Client: The target is the putative phosphotransferase enzyme IIB component BB_0367, from Borreliaceae.

Target sequence: MADLEKINKIKVAEHIVECFGGIKNIKNIDKDLTRIKILVDSNSLVKRDDLTKNDNIIGTIKSNELTEVVINFEIIEDVYNKILYMMNEQKQ

Starting nanobody: QLQLVESGGGLVQAGGSMRLSCAASGSVSGYLMGWHRQAPGKQRELVAAIYRGGTKSDDSVKGRFTISRDNTKNTVYLQMNSLKVEDTAVYYCARIGGSPNAYMYWGQGTQVTVSS

Predicted structure:
Amino acid sequence: MADLEKINKIKVAEHIVECFGGIKNIKNIDKDLTRIKILVDSNSLVKRDDLTKNDNIIGTIKSNELTEVVINFEIIEDVYNKILYMMNEQKQ
Amino acid sequence: QLQLVESGGGLVQAGGSMRLSCAASGSVSGYLMGWHRQAPGKQRELVAAIYRGGTKSDDSVKGRFTISRDNTKNTVYLQMNSLKVEDTAVYYCARIGGSPNAYMYWGQGTQVTVSS
């Protein structure tokens, strides 16, 4: 896989984290085939309108406790794993 | 409002093939389209998705099910081969609209019954 494609996936993960108010605002994540489901401490920090500024993000679906990021499924595993990695680094 | 109508379901013998169709009242081009299924007593699960030129299938149906679409007919297809009794379910077509506040559109479903 080309290094440029890997860099693009990292940028998508960083964009999501930024739009959700930073890694410290993210309590938990989960995923399915097409969505990353994110629980946050403060919803007021979530910039939903900014998410789709990245072409890999198709949209968001809001539920009571979760915001679901609908994402290009070609990259979802890598993006999810990167966010999870960033969360684990924060736990130190 | 977008409407999605599934067809093509029915009774089929294990090892057989079936093609489902999802006719949309509007464009399917450029949208994330998916086929979900729900077996009795189970949660609805996404089995295949198509977005732009790419497709993805759940591991349980990989190599057996193929999603495709015809943008000129606003129709999405699910080709199901090597069917197993475990594939018995109601199959639903779905579209997720693009934009920050996406909405999930569902069809009414079509029954697929695989007999041994």

Consultant: All the structures and binding effects here are computed rather than measured, so they may be mistaken.

Client: The first design is R52Y in CDR2, numbering straight along the chain. The binder's Arg52 only grazes the target's Asp55. What happens?

Consultant: The modelled interface deteriorates sharply, and no reliable pose emerges. So faint a contact does not explain the loss. The starting sequence remains the parent, the best design so far.

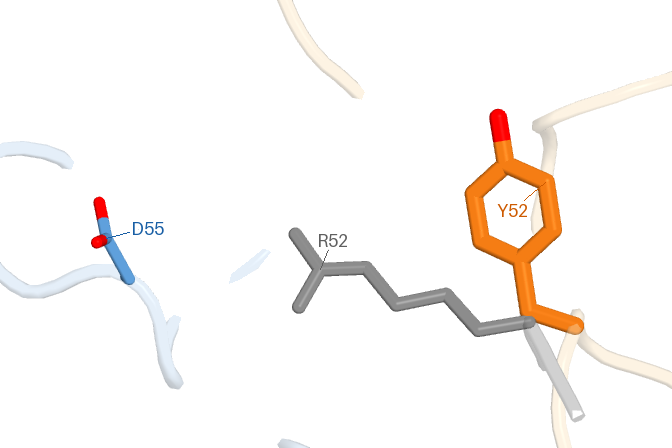
R52Y near the target's Asp55, with the old side chain gray, the new one orange and target residues blue. Throughout, dashed lines are the polar contacts of just the one model drawn; the text goes by what most predictions agree on, which may be fewer bonds.

Client: What about I96V in CDR3? Ile96 rests against the target's Val70.

Consultant: The prediction is essentially unchanged, so the parent keeps isoleucine. Valine still reaches Val70, which suggests either branched hydrophobic side chain serves, although the binder's Pro100 and Ala102 lose backbone-to-backbone hydrogen bonds with the target's Thr60.

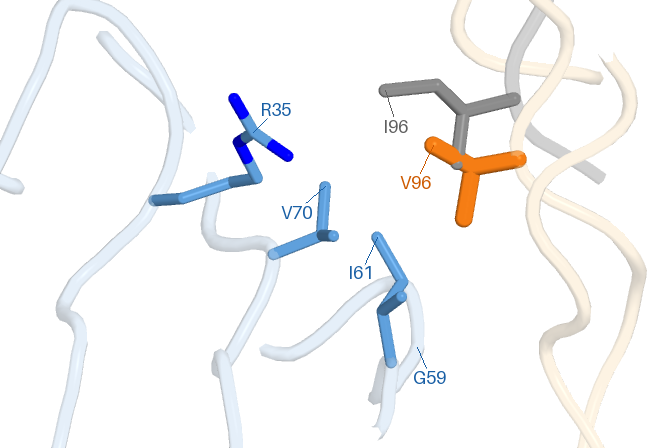
I96V with the target's Arg35, Gly59, Ile61 and Val70.

Client: And Y51I? In CDR2, Tyr51 lies against the target's Ile58 and Phe73.

Consultant: That brings a large predicted loss, and tyrosine stays. The variant cannot be placed with confidence. Possibly the broad aromatic ring spans those hydrophobic residues in a way isoleucine cannot.

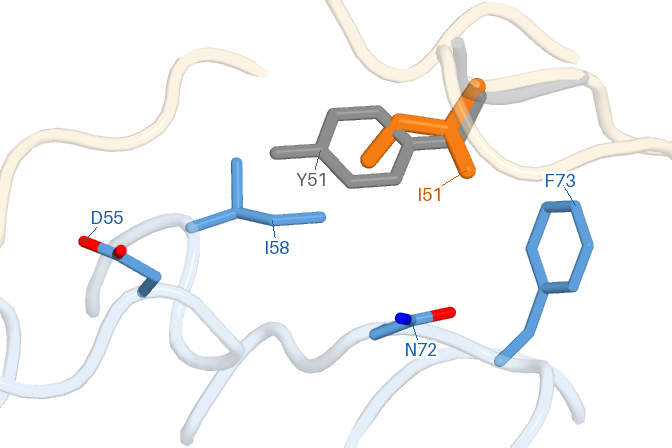
Y51I laid onto the parent's pose, near the target's Ile58 and Phe73.

Client: Suppose G54F and D58W go into CDR2 together. Gly54 brushes the target's Phe73 and Glu74, and the binder's Asp58 just reaches the target's Leu33.

Consultant: The modelled interface deteriorates badly, and neither replacement is kept. There is no dependable pose to inspect. The bulky rings may not fit, or the loop may need glycine's flexibility, but the blame cannot be assigned to either position.

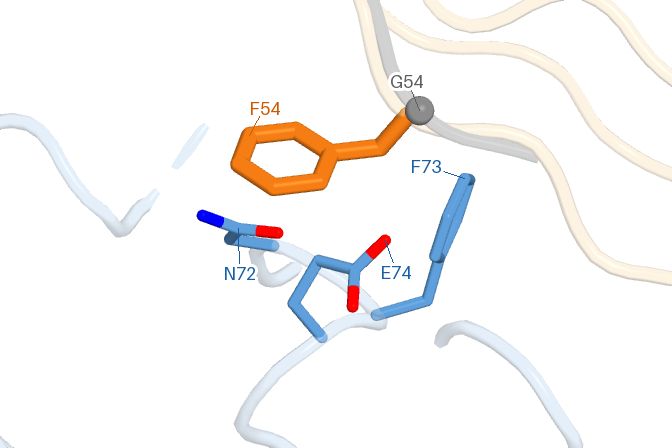
G54F laid onto the parent's pose, beside the target's Asn72, Phe73 and Glu74.

Client: In CDR3, Asn101 hydrogen-bonds to the target's Arg48. How does N101Y fare?

Consultant: It gives a predicted gain and becomes the parent. Tyr101 lies against the target's Arg48 and Asp49 and hydrogen-bonds to Asp49, while the binder's Ala102 settles onto the target's Gly59. Tyrosine probably suits this charged helical patch by offering both a flat packing surface and a polar tip.

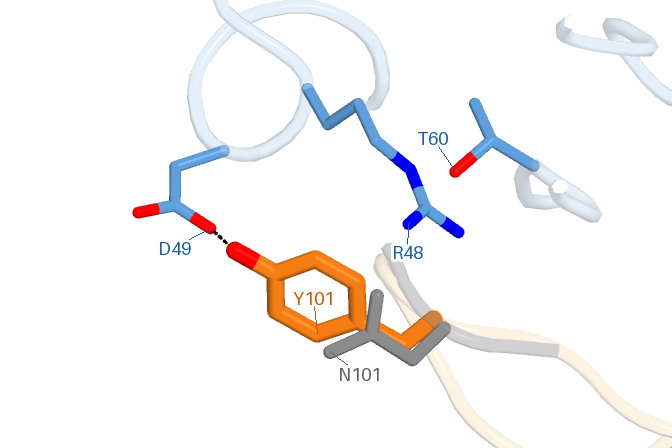
N101Y with the target's Arg48, Asp49 and Thr60.

Client: Then take A102G. Besides touching the target's Gly59, Ala102 pairs its backbone with that of the target's Thr60.

Consultant: The modelled interface deteriorates, so alanine stays. Glycine keeps the backbone bond but loses the Gly59 packing. The binder's Pro100 and Tyr101 also give up contacts, though its Ser99 gains one with the target's Thr52. Alanine's methyl group may both fill a small space and steady the loop.

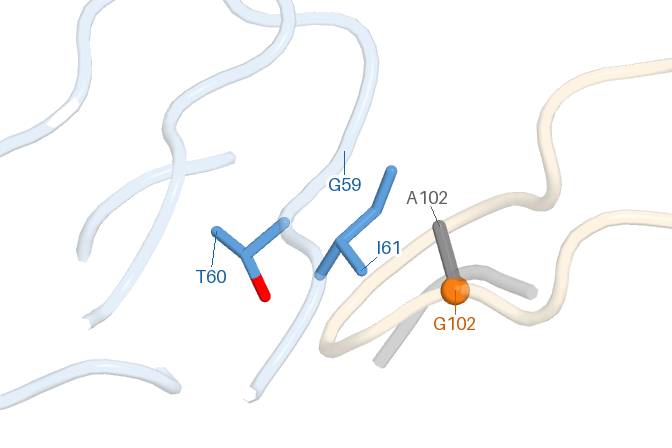
A102G beside the target's Gly59, Thr60 and Ile61.

Client: What does Y101K do? It replaces the ring that sits on the target's Arg48 and Asp49 and bonds to the latter.

Consultant: The result is a predicted loss, and the parent keeps Tyr101. Lysine makes none of those contacts and merely skims the target's Thr60. A flexible, positive chain seems a poor substitute for the ring, even with an aspartate available.

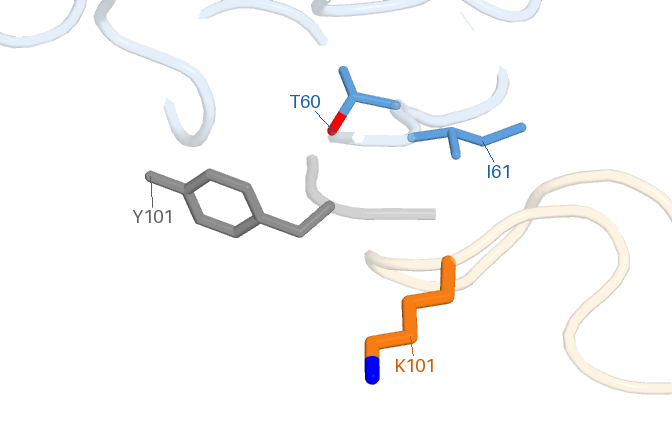
Y101K with the parent laid onto the new pose, near the target's Thr60 and Ile61.

Client: How about S99E? Ser99 in CDR3 makes only glancing contact with the target's Thr52 and Ile58.

Consultant: Here the modelled interface deteriorates, and the parent stands. Glutamate only brushes those residues and the target's Gly59. The binder's Leu32 gains packing against the target's Phe73, but Pro100 loses its contact with the target's Thr52. A longer, charged side chain with no partner may unsettle the loop.

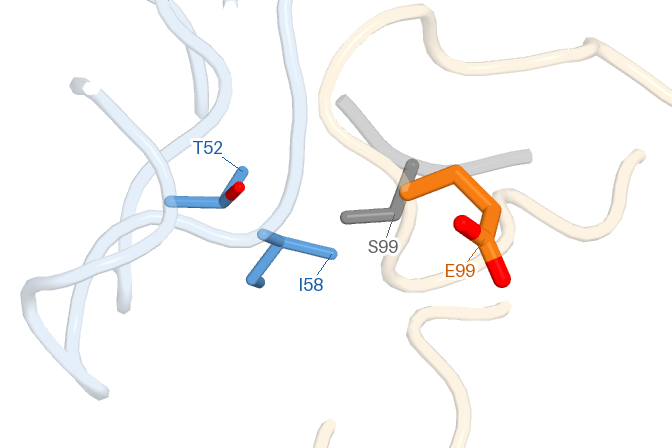
S99E near the target's Thr52 and Ile58.

Client: Back in CDR2, Lys56 leans on the target's Leu33 and Phe73. What follows from K56G?

Consultant: There is little predicted change, and lysine is retained. Glycine hardly reaches either residue, so the lysine's packing appears dispensable in this parent.

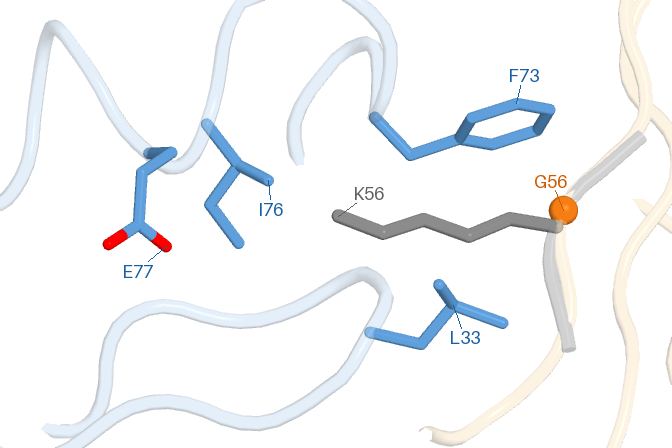
K56G with the target's Leu33, Phe73, Ile76 and Glu77.

Client: Another design pairs K56M with Y101R. That changes the lysine on the target's Leu33 and Phe73, and the tyrosine on its Arg48 and Asp49.

Consultant: Together they produce a predicted loss, so neither carries forward. Met56 preserves the lysine's packing. Arg101 forms a salt bridge with Asp49 but presses its positive charge close to Arg48, and the binder's Ala102 comes off the target's Gly59. Repulsion is a plausible cause, though this design does not separate the replacements.

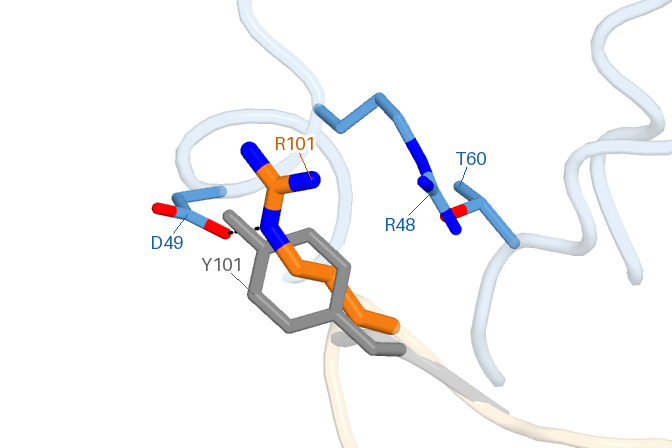
Y101R with the target's Arg48, Asp49 and Thr60.

Client: And S99G, at the serine that lightly touches the target's Thr52 and Ile58?

Consultant: The modelled interface improves, making this the new parent. Gly99 forms backbone-to-backbone hydrogen bonds with the target's Ile58 and Thr60. The backbone of the binder's Pro100 gains a bond to the target's Arg48, while that proline gives up its Asp49 packing and its pairing with the Thr60 backbone. The binder's Leu32 also leaves Ile58. Glycine probably lets the loop meet the target's strand in a shape that serine and glutamate resist.

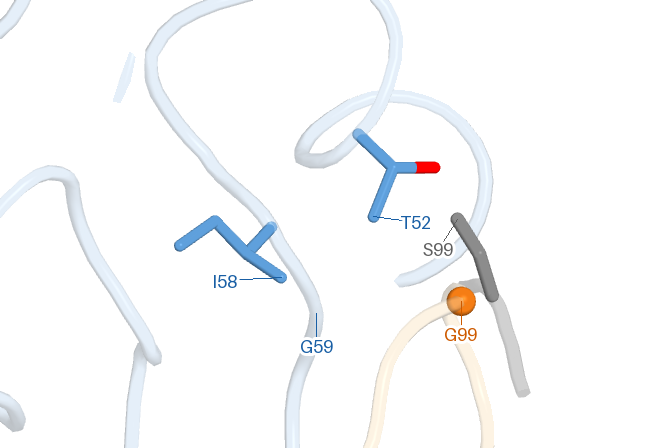
S99G beside the target's Thr52, Ile58 and Gly59.

Client: Pro100 now rests on the target's Thr52, and its backbone bonds to the target's Arg48 and Thr60. What comes of P100T?

Consultant: It is a predicted loss, so proline remains. Threonine packs against Arg48, hydrogen-bonds to Thr52 and keeps the backbone bond to Thr60, but not the one to Arg48. Those contacts look reasonable, so the missing ingredient may be the way proline's ring restrains the loop.

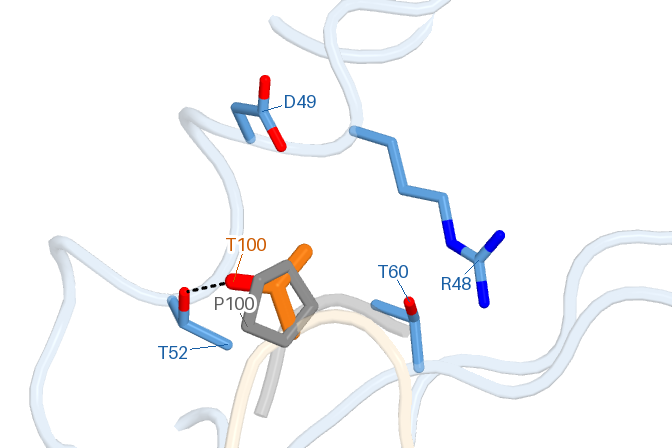
P100T with the target's Arg48, Asp49, Thr52 and Thr60.

Client: What if that proline, with the same contacts, is replaced through P100E?

Consultant: The predicted loss is large, and Pro100 again stays. No trustworthy pose is available. Glutamate would remove the same restraint and might also bring a negative charge near the target's Asp49.

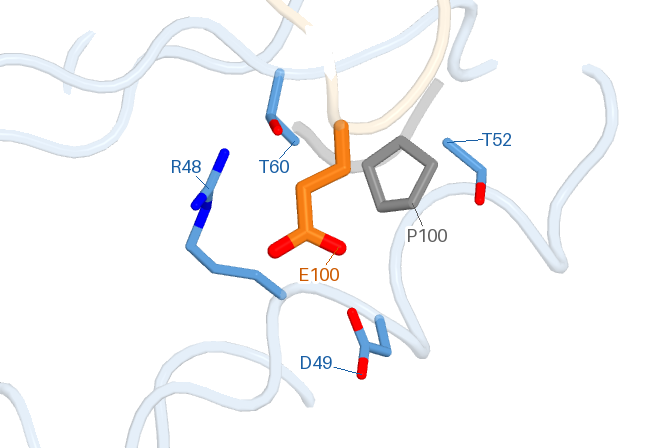
P100E with the target's Arg48, Asp49, Thr52 and Thr60.

Client: Consider K56R with G98Q. In this parent, Lys56 lies on the target's Leu33 and Phe73 and bonds to the Phe73 backbone. Gly98 in CDR3 scarcely meets the target's Ile58 and Gly59.

Consultant: The pair yields a predicted gain, and both enter the parent. Arg56 rests on Phe73 and forms a salt bridge with the target's Glu74. Gln98 packs against Ile58, and the binder's framework residue Leu46 adds contact with the target's Asp32. Either the charge pairing or the extra packing could help, and neither replacement can take the credit alone.

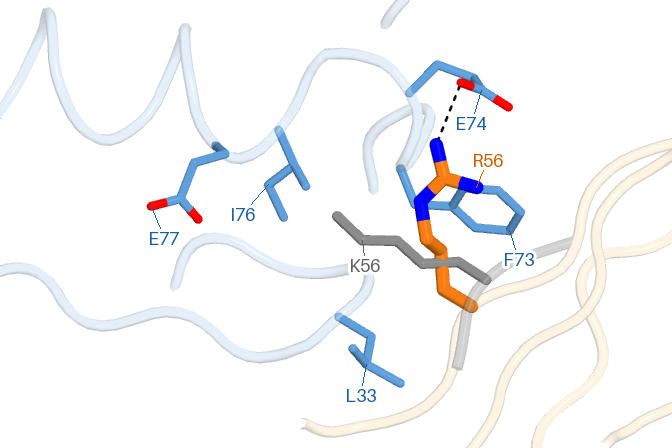
K56R near the target's Leu33, Phe73 and Glu74.

Client: With Arg56 on the target's Phe73 and paired with its Glu74, how does R56Q compare?

Consultant: The modelled interface holds about level, and the parent keeps arginine. Glutamine still lies on Phe73 but has no salt bridge, which suggests the bridge adds little.

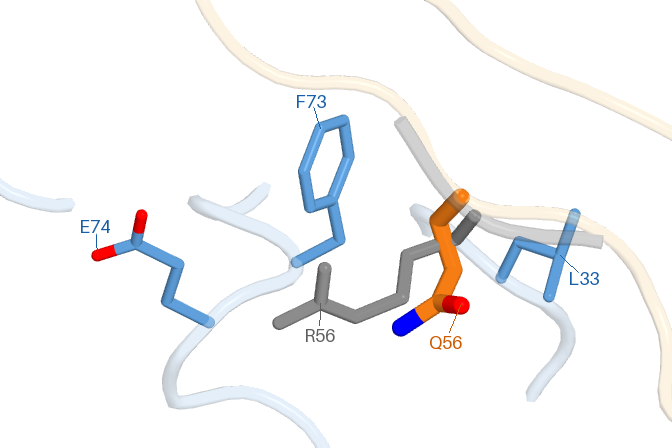
R56Q with the target's Leu33, Phe73 and Glu74.

Client: And Q98M, where the glutamine sits against the target's Ile58?

Consultant: No clear gain or loss is predicted, so Gln98 stays. Methionine covers Ile58 too. An unbranched, uncharged side chain of about this length seems sufficient, whether polar or not.

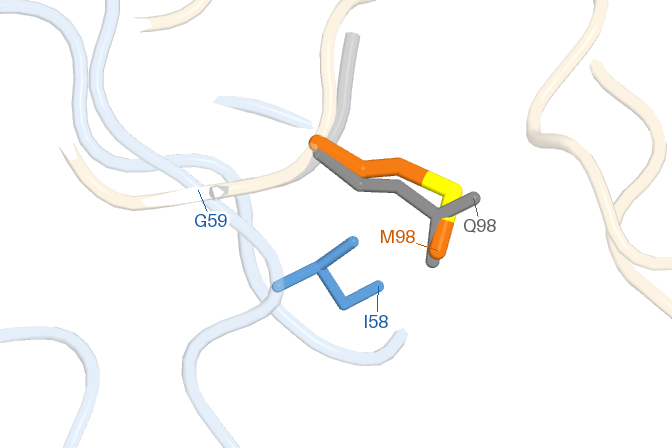
Q98M beside the target's Ile58 and Gly59.

Client: What about R56Y with Q98R? That replaces the arginine at the target's Phe73 and Glu74, and the glutamine at its Ile58.

Consultant: With this pair the modelled interface deteriorates, and the parent is unchanged. Tyr56 contacts the target's Leu33 and Phe73 without a salt bridge, and Arg98 still meets Ile58. The binder's Ile96 picks up the target's Thr34, but in the framework, His36 loses a hydrogen bond to the target's Arg35, and Leu46 leaves the target's Asp32 and Thr34. The binder may sit differently, and either replacement could be responsible.

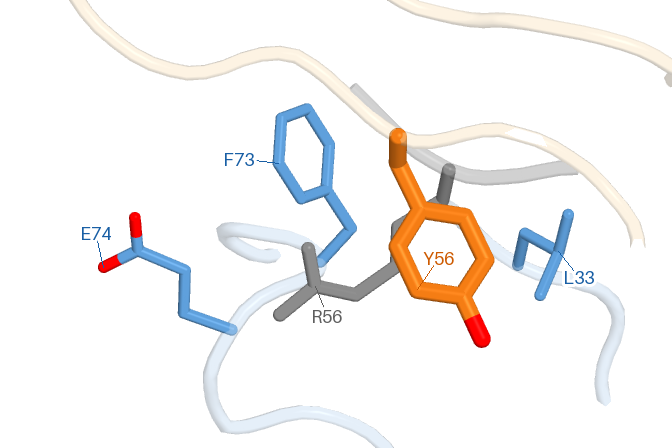
R56Y with the target's Leu33, Phe73 and Glu74.

Client: Thr55 in CDR2 is only just in contact with the target's Phe73. What does T55V do?

Consultant: It leaves the prediction much the same, and threonine is kept. The similarly shaped valine is equally peripheral, so the hydroxyl group appears to matter little.

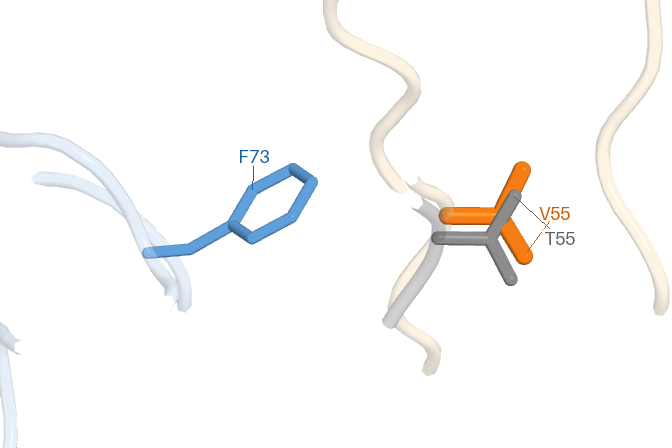
T55V near the target's Phe73.

Client: Which design comes out best overall?

Consultant: The one carrying K56R, G98Q, S99G and N101Y. It shows a large predicted gain over the start, and its interface is modelled with confidence.

Its sequence is: QLQLVESGGGLVQAGGSMRLSCAASGSVSGYLMGWHRQAPGKQRELVAAIYRGGTRSDDSVKGRFTISRDNTKNTVYLQMNSLKVEDTAVYYCARIGQGPYAYMYWGQGTQVTVSS

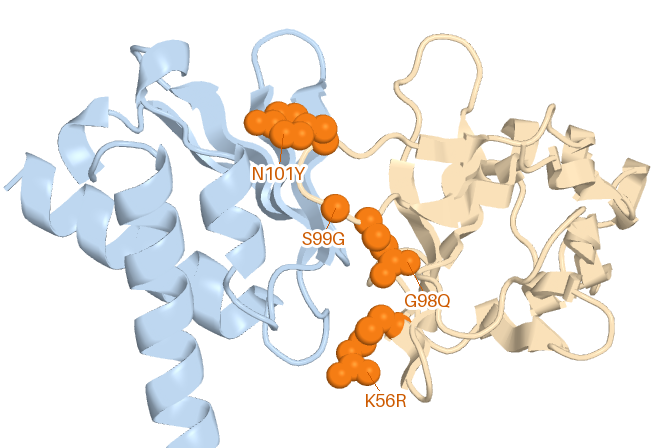
The whole final complex, with the target pale blue, the binder pale orange and the side chains that differ from the start as orange spheres.

Client: So what does this target want from a binder?

Consultant: The predictions favor a CDR3 whose backbone bonds to the target's strand at Ile58 and Thr60. That goes with glycine at binder position 99, proline at 100 and alanine at 102, while tyrosine at 101 covers the target's Arg48 and Asp49. Glutamine or methionine at 98 serves against the target's Ile58, and isoleucine or valine at 96 against its Val70.

In CDR2, they favor keeping Tyr51 across the target's Ile58 and Phe73, and keeping Arg52, though its contacts do not say why. Position 56 is more tolerant, with arginine and glutamine about equal. Other binder contacts go untested by replacement: Leu32 on the target's Thr34, Leu46 on its Asp32 to Thr34 loop, Ala49 on its Phe73, and His36 and Met104 at its Arg35.

The predictions disfavor glutamate at 99 or 100, threonine at 100, a positive side chain at 101 and glycine at 102. They also count against G54F with D58W and R56Y with Q98R, each judged only as a pair. Overall, they favor close backbone fit and well-placed tyrosines over added charge.